An exposed strand edge asks a binder for backbone hydrogen bonds, while the oily and charged side chains around it each need a different kind of partner. That was the problem posed by this site on PqqD, a pyrroloquinoline quinone biosynthesis protein from Calotrichaceae.

The target sequence: MFNSMINHNCPRLVKGARLFWDDVRQQKFLLFPEGALVLNNTSWDILQLCDGRHTVTDIVGILSAEYSHPNIEPDVLKLLNKITERGFLYYDPSSI

The starting design, a 72-residue minibinder: SPEEQIAILRGMTEEPKAQLTKLVPHPKYKNGEPQPGVEGNFPPELRPLVKRILDRLDELDDQIEELERMLQ

Predicted complex (target, then binder):
Amino acid sequence: MFNSMINHNCPRLVKGARLFWDDVRQQKFLLFPEGALVLNNTSWDILQLCDGRHTVTDIVGILSAEYSHPNIEPDVLKLLNKITERGFLYYDPSSI
Amino acid sequence: SPEEQIAILRGMTEEPKAQLTKLVPHPKYKNGEPQPGVEGNFPPELRPLVKRILDRLDELDDQIEELERMLQ
Repeated sequence: MFNSMINHNCPRLVKGARLFWDDVRQQKFLLFPEGALVLNNTSWDILQLCDGRHTVTDIVGILSAEYSHPNIEPDVLKLLNKITERGFLYYDPSSI
Repeated sequence: SPEEQIAILRGMTEEPKAQLTKLVPHPKYKNGEPQPGVEGNFPPELRPLVKRILDRLDELDDQIEELERMLQ
């Protein structure tokens, strides 16, 4: 798959995987039936935008502006690839 | 009203979330803090319960989303 194609797609968390704030442990997780993945703040923010309504380009733009960071695209792509490899994301085409 | 129904459904998510908090495995720590990217595994005997709780939350989310679409 070409990276330019994924940049126009809208990632979405699969059913059965869920972002979860654990108030007791003060910890951000991705939960699924087999376990829990600890998330840092950047991973959490990326996955919150994975709702099928934001392209990868949108996510990069939103977070780059929010963090005042000139190039967070490698971090976004690295996380999306990791979570996709685990089977927790799928991608819808953007509606243009 | 749809707004009141949404509030009820959102309130219904609180108990399943509290159940998950009791079940989440302890992540491994480094220097006294949990490390991002570390996974905790649920014991196999608990995984069907975790799945049922996650499925219930997904069902509640679907109902909320349907009502929100009706309000647009």

All structures here were computed, and every change in binding is a prediction rather than a measurement. Each candidate was built on and compared with the best design so far, called the template. Residues belong to the binder unless labelled as the target's.

The first candidate combined T13Q, Q35K, V38S and N41S. T13 had no steady contact, Q35 grazed target V38, the binder's V38 paired backbones with that same valine, and N41 brushed target E34 and G35. Predicted binding was improved, and this became the template. Serine kept the backbone pairing, Q13 just reached target R18, and the other light contacts persisted. Such small differences did not explain the gain or single out a substitution.

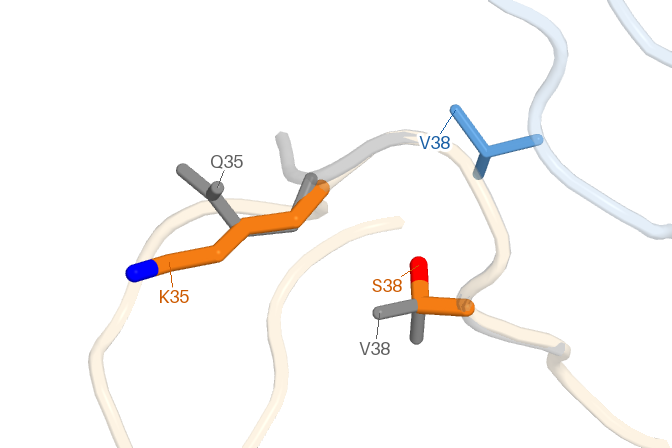
V38S and Q35K beside target V38, with old side chains in gray, new ones in orange and target residues in blue. Here and below, any dashes link polar atoms that lie close in one sampled model; a bond that most other predictions lack is treated as absent in the text.

P25G removed a loop proline that lay against target A36. Predicted affinity increased, and the glycine was carried forward. G25 itself only skimmed target R25, but V24 now met target D22, Y29 met target V38, and the backbone of P34 hydrogen-bonded to target Q27. Removing the rigid ring probably let the surrounding chain settle against the target.

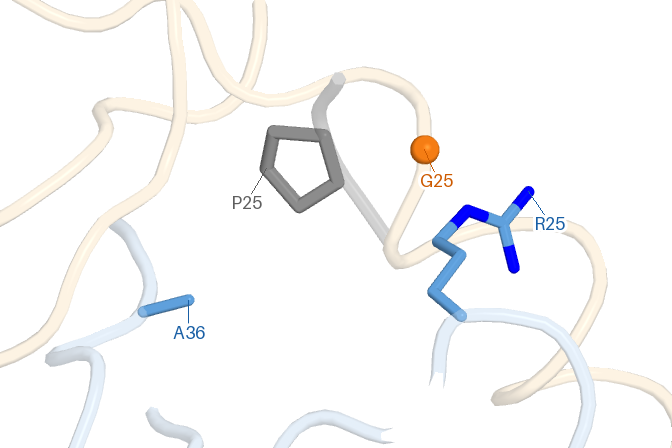
P25G with target R25 and A36.

Y29G took away the loop tyrosine resting on target V38. This was predicted to weaken binding, so the tyrosine stayed. Glycine made no lasting contact, and although P34 and P36 moved onto the valine, P34 stopped packing against target Q27. The aromatic ring may have both covered the valine and steadied the loop.

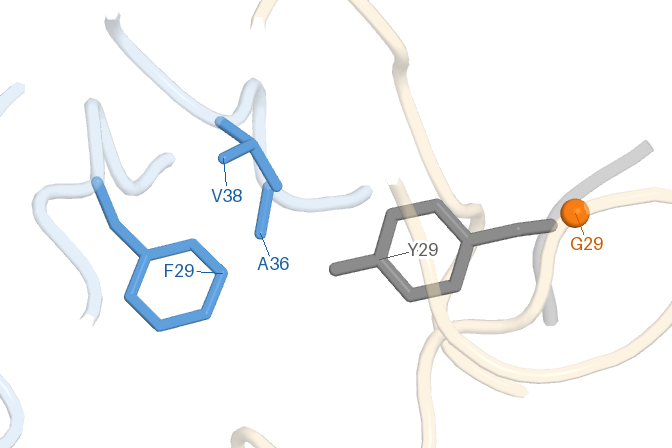
Y29G with target F29, A36 and V38.

Next came L20N, S38V, G40E and R47M together. L20 touched target F20 and L31, S38 and G40 paired backbones with target V38 and A36 respectively, and R47 lay on target P33 and E34. Predicted affinity fell sharply. No reliable bound structure emerged, so new contacts could not be read. A polar group on the oily patch or crowding at the strand could have been responsible.

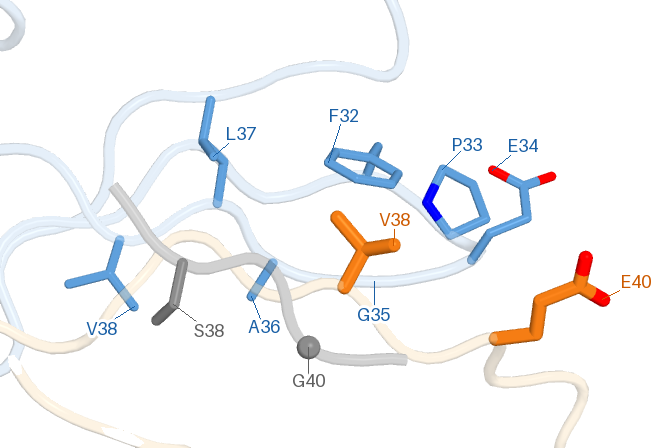
S38V and G40E, laid onto the template's pose, with target residues F32 through V38.

Another candidate carried K17Y, K22E, G25P and E39V. K17 grazed target F20, K22 had no steady partner, G25 skimmed target R25, and E39 lay on target F32 while forming a salt bridge with target R86. Predicted binding was reduced. Y17 packed on target F20 and hydrogen-bonded to the backbone of target W21, but V39 made only glancing contacts. The contacts gained with P25G also vanished, making the restored proline a plausible, though unproven, cause.

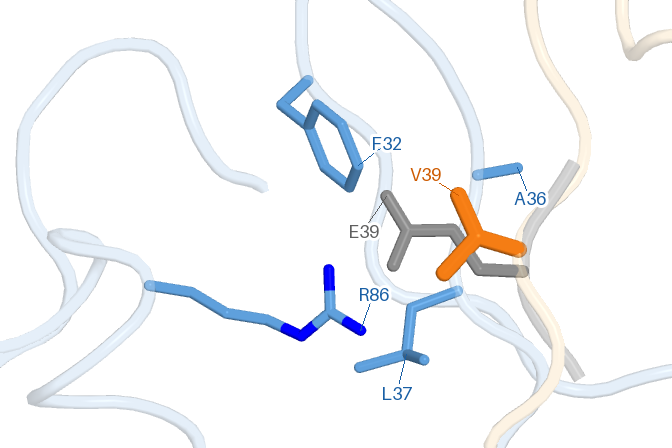
E39V with target F32, A36, L37 and R86.

V24N, Y29L, G37L and S38M were tried as a set. V24 nestled against target F20, D22, F29 and L31, while Y29 covered target V38 and G37 and S38 bonded to its backbone. The set was predicted to impair binding severely. N24 hydrogen-bonded to target D22 and R25 but left target F20 and L31, and L37 traded its strand pairing for contact with target K82. Either loss might have been costly.

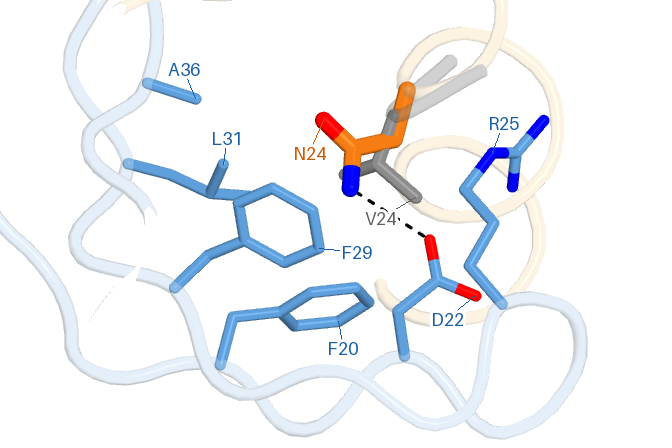
V24N with target F20, D22, R25, F29, L31 and A36.

Y29W, P34T and P36I changed loop residues touching target V38, Q27 and N40, respectively, while L54M replaced a leucine on target R18, F32 and P33. Predicted affinity was lower. M54 reached further, to target G16, A17 and L31, and W29 shifted onto target F29 and A36. However, T34 lacked the hydrogen bond to target Q27, and V24 lost target F20 and L31. The added contacts apparently did not make up for the disturbed ones.

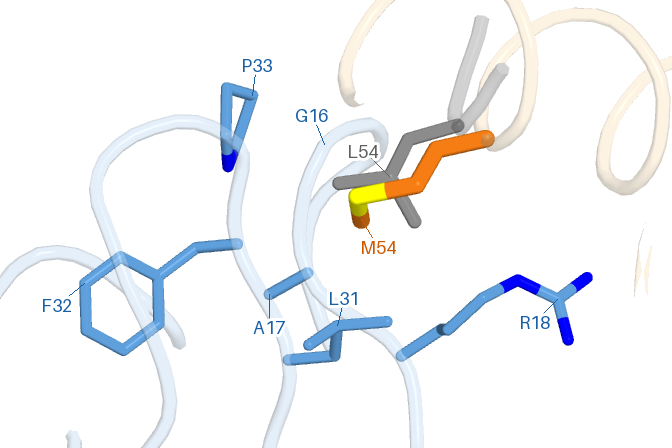
L54M with target G16, A17, R18, L31, F32 and P33.

E39L, on its own, replaced the glutamate that touched target F32 and paired with target R86. Predicted binding was essentially unchanged, and the template was kept. Leucine lay against target F32 and L37, so nonpolar contact may have offset the lost salt bridge.

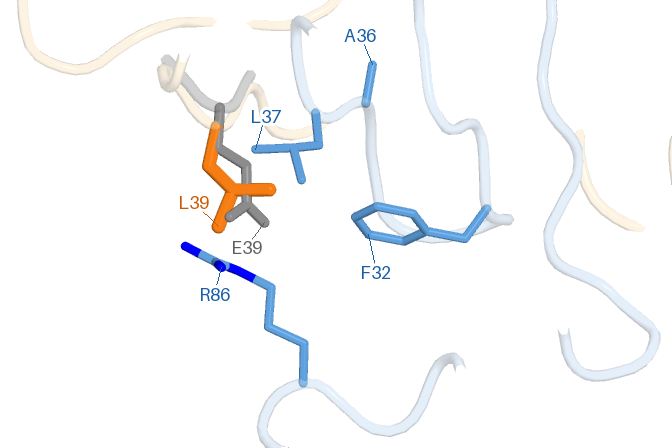
E39L with target F32, A36, L37 and R86.

V50I enlarged a valine in the second helix that rested on target P33. Predicted affinity held about level. Isoleucine touched the same proline, and its extra carbon found no new partner.

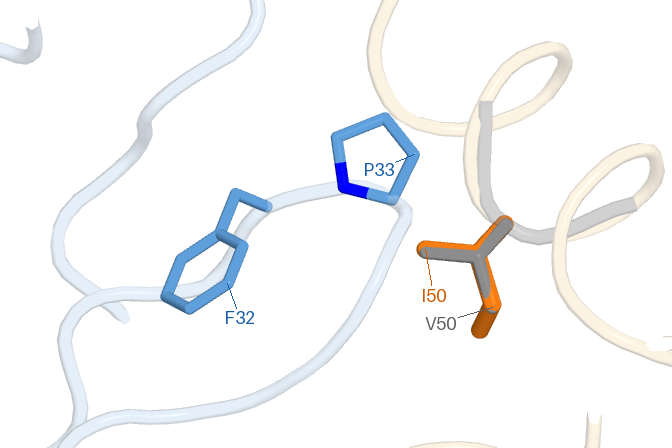
V50I with target F32 and P33.

With E39W, the glutamate beside target F32 and R86 became a large aromatic residue. This made little difference to predicted binding. Tryptophan spread across target F32, L37, K82, I83, R86 and F88. There was evidently room, but the wider coverage seemed only to compensate for giving up the charge pair.

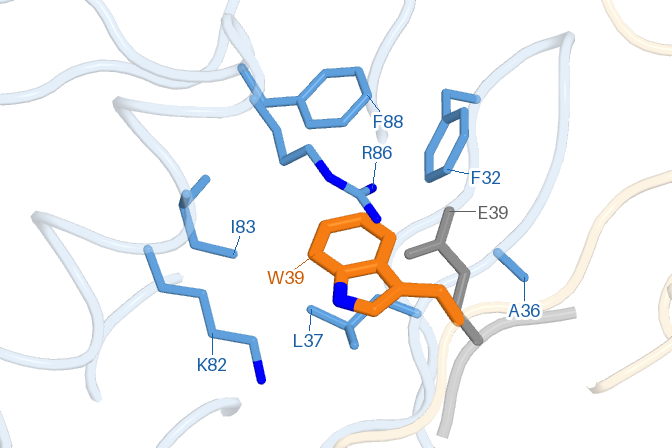
E39W with target F32, A36, L37, K82, I83, R86 and F88.

K17E reversed a charge in the first helix, where the lysine only grazed target F20. Predicted affinity stayed much the same. Glutamate brushed target R18 and F20 without forming a salt bridge, which suggested that the position was too peripheral for its charge to matter.

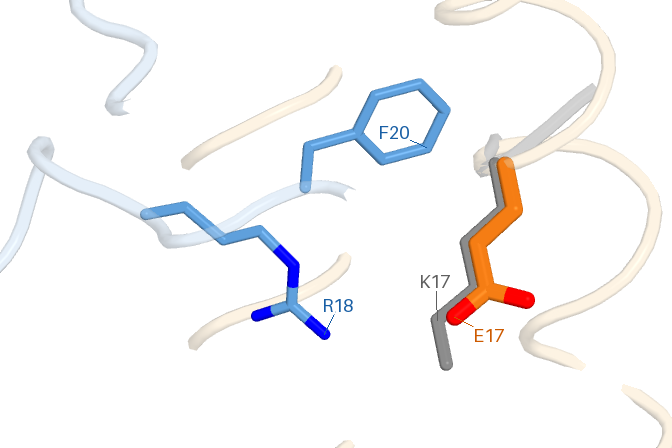
K17E with target R18 and F20.

R47Q neutralized the arginine lying on target P33 and E34. The change was predicted to leave binding about where it was. Glutamine kept both contacts. Despite the neighboring acid, the arginine had formed no salt bridge, so its charge probably contributed little.

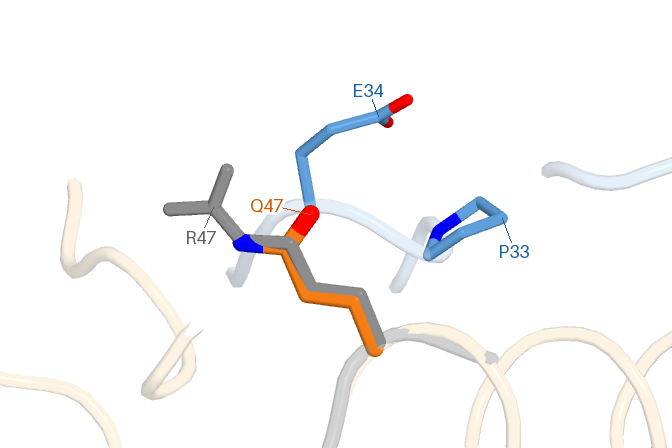
R47Q with target P33 and E34.

P34W, F42L, V50F and D58R arrived together. P34 bonded to target Q27, F42 lay along target E34 and G35, and V50 sat on target P33. D58 touched target K15, hydrogen-bonded to the backbone of target G16 and formed a salt bridge with target R18. Predicted affinity decreased greatly. W34 and F50 made broader contacts, but L42 kept only its backbone bond and V24 lost most of its packing. R58 gave up both polar interactions and put a positive charge near target K15, a likely contributor.

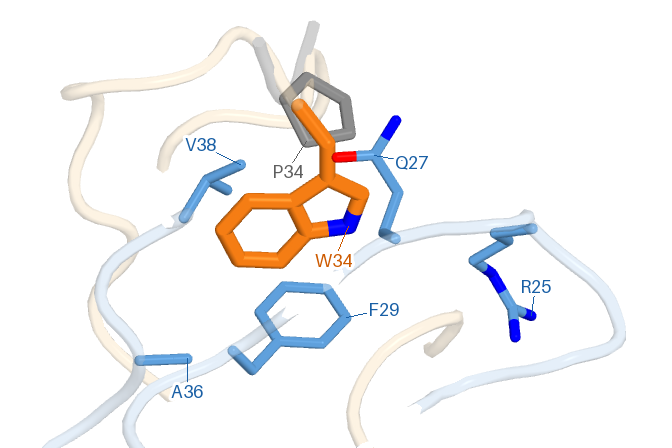
P34W with target R25, Q27, F29, A36 and V38.

V50M offered a longer, flexible side chain in place of the valine on target P33. Predicted binding was neither clearly improved nor reduced. Methionine also reached target L31, apparently too modest an addition to matter.

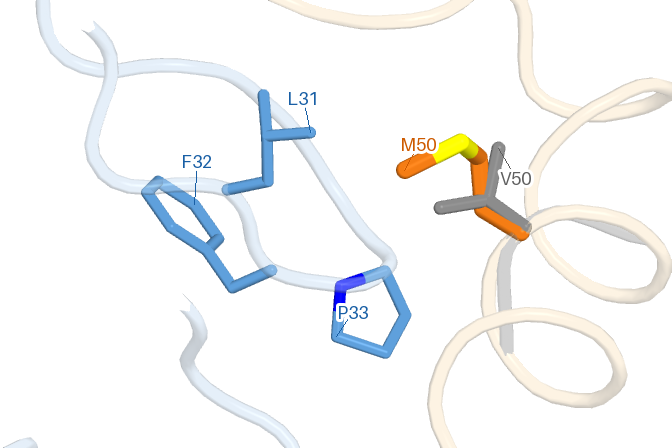
V50M with target L31, F32 and P33.

V24W put tryptophan where valine sat among target F20, D22, F29 and L31. This single substitution was predicted to weaken binding drastically. The ring hydrogen-bonded to target D22 and lay on target R25, F29 and A36, abandoning target F20 and L31 as asparagine had. Y29 and E39 also lost their packing partners. The spot appeared to need a compact nonpolar group, with a misfit disturbing contacts well beyond it.

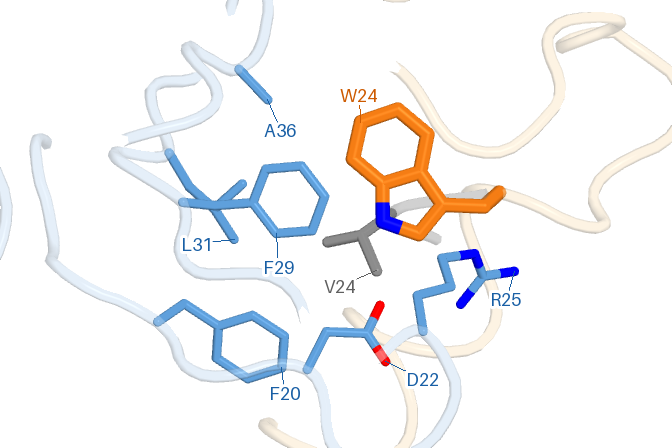
V24W with target F20, D22, R25, F29, L31 and A36.

R47I placed a branched hydrocarbon where arginine met target P33 and E34. No real shift in predicted affinity followed. Isoleucine touched the same residues, as glutamine had, suggesting that this position accepted varied chemistry.

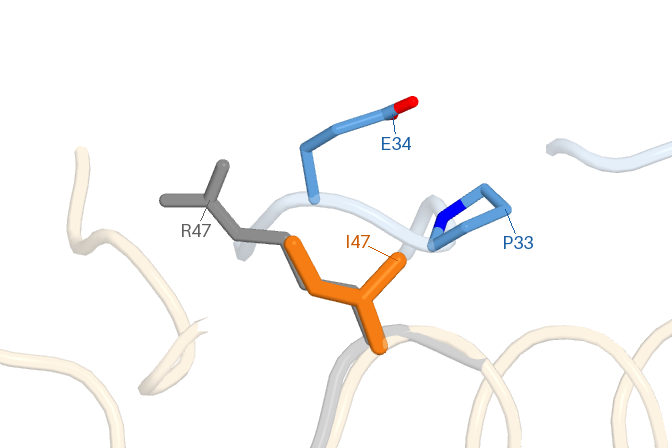
R47I with target P33 and E34.

A further candidate joined P36R, G40Y, V50I and L57Q. P36 touched target N40, G40 paired with target A36, V50 rested on target P33, and L57 packed and hydrogen-bonded with target R18. Predicted binding was greatly reduced. I50 and Q57 kept their contacts, but R36 found no steady partner. Y40 retained the backbone bond and lay on target F29 and V38, while V24 lost target F20 and D22 and Y29 lost target V38. The new ring may have crowded out these neighbors.

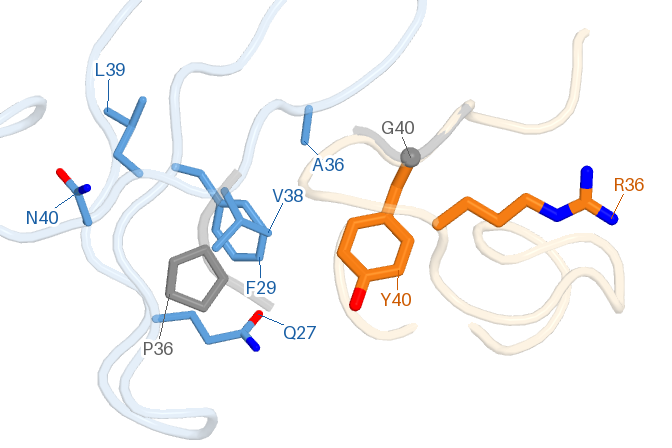
G40Y and P36R with target Q27, F29, A36, V38, L39 and N40.

P36I, E39I, S41I and L54R were also combined. P36 met target N40, E39 met target F32 and R86, S41 brushed target E34 and G35, and L54 covered target R18, F32 and P33. Predicted affinity was far lower. The isoleucines kept similar neighbors, minus the salt bridge, while P34 lost target Q27. R54 hydrogen-bonded to the backbone of target G16 but left target F32 and P33. A positive charge beside target R18 was plausibly a poor trade for leucine, though it was never tested alone.

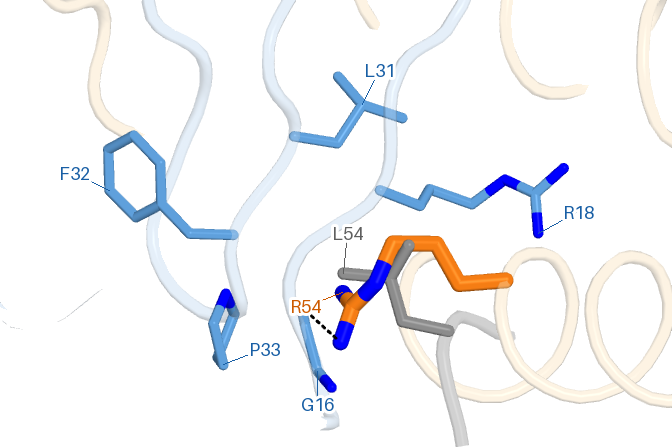
L54R with target G16, R18, L31, F32 and P33.

S38R lengthened a strand residue whose backbone paired with target V38. Predicted binding remained comparable, so the template stood. Arginine preserved the pairing, and P36 picked up contact with the target valine. The interaction at position 38 seemed to depend mainly on the main chain.

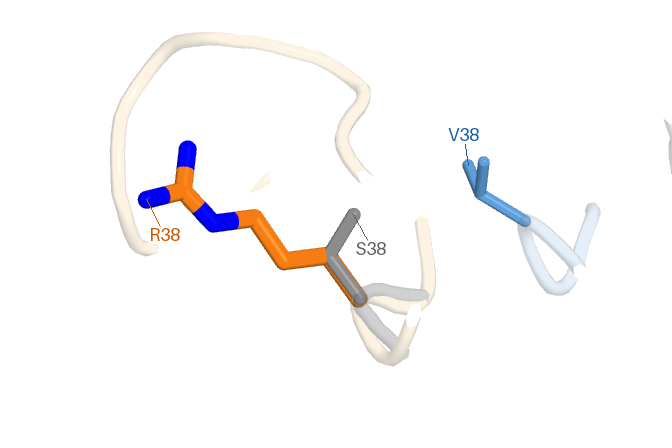
S38R with target V38.

The best design was therefore the P25G candidate, which also carried T13Q, Q35K, V38S and N41S. Its predicted affinity was much higher than that of the starting design, and its interface was modelled with confidence.

The final sequence: SPEEQIAILRGMQEEPKAQLTKLVGHPKYKNGEPKPGSEGSFPPELRPLVKRILDRLDELDDQIEELERMLQ

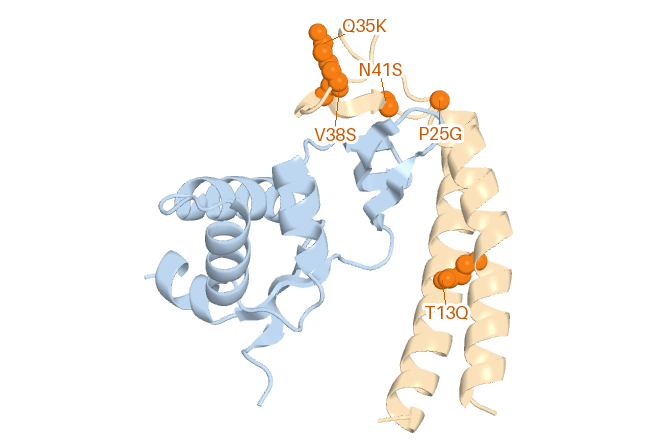
The final complex, with the target in pale blue, the binder in pale orange and side chains that differ from the start as orange spheres.

For this target, the predictions favored a binder whose backbone at G37, S38, G40 and F42 paired with the exposed edge from target E34 to V38. Beside it, they favored nonpolar cover for target F20 and L31, supplied by L20 and especially the compact V24. The loop did best with glycine at 25 and a side chain at 29, here tyrosine, covering target V38. On the second helix, the best model placed L54 against target F32 and P33, and the acids D58, D61, D62 and E65 against the basic patch of target R12, K15 and R18, although none of these was tested individually.

Positions 17, 38, 39, 47 and 50 tolerated the single substitutions tried, without predicted gain. The clearest things to avoid were tryptophan at 24, proline at 25 and glycine at 29. Combined substitutions also cautioned, less directly, against polar residues at 20 or 24, larger side chains at 37 or 40, and arginine at 54 or 58. Extra contacts were not enough to raise predicted affinity, particularly when they displaced the existing fit.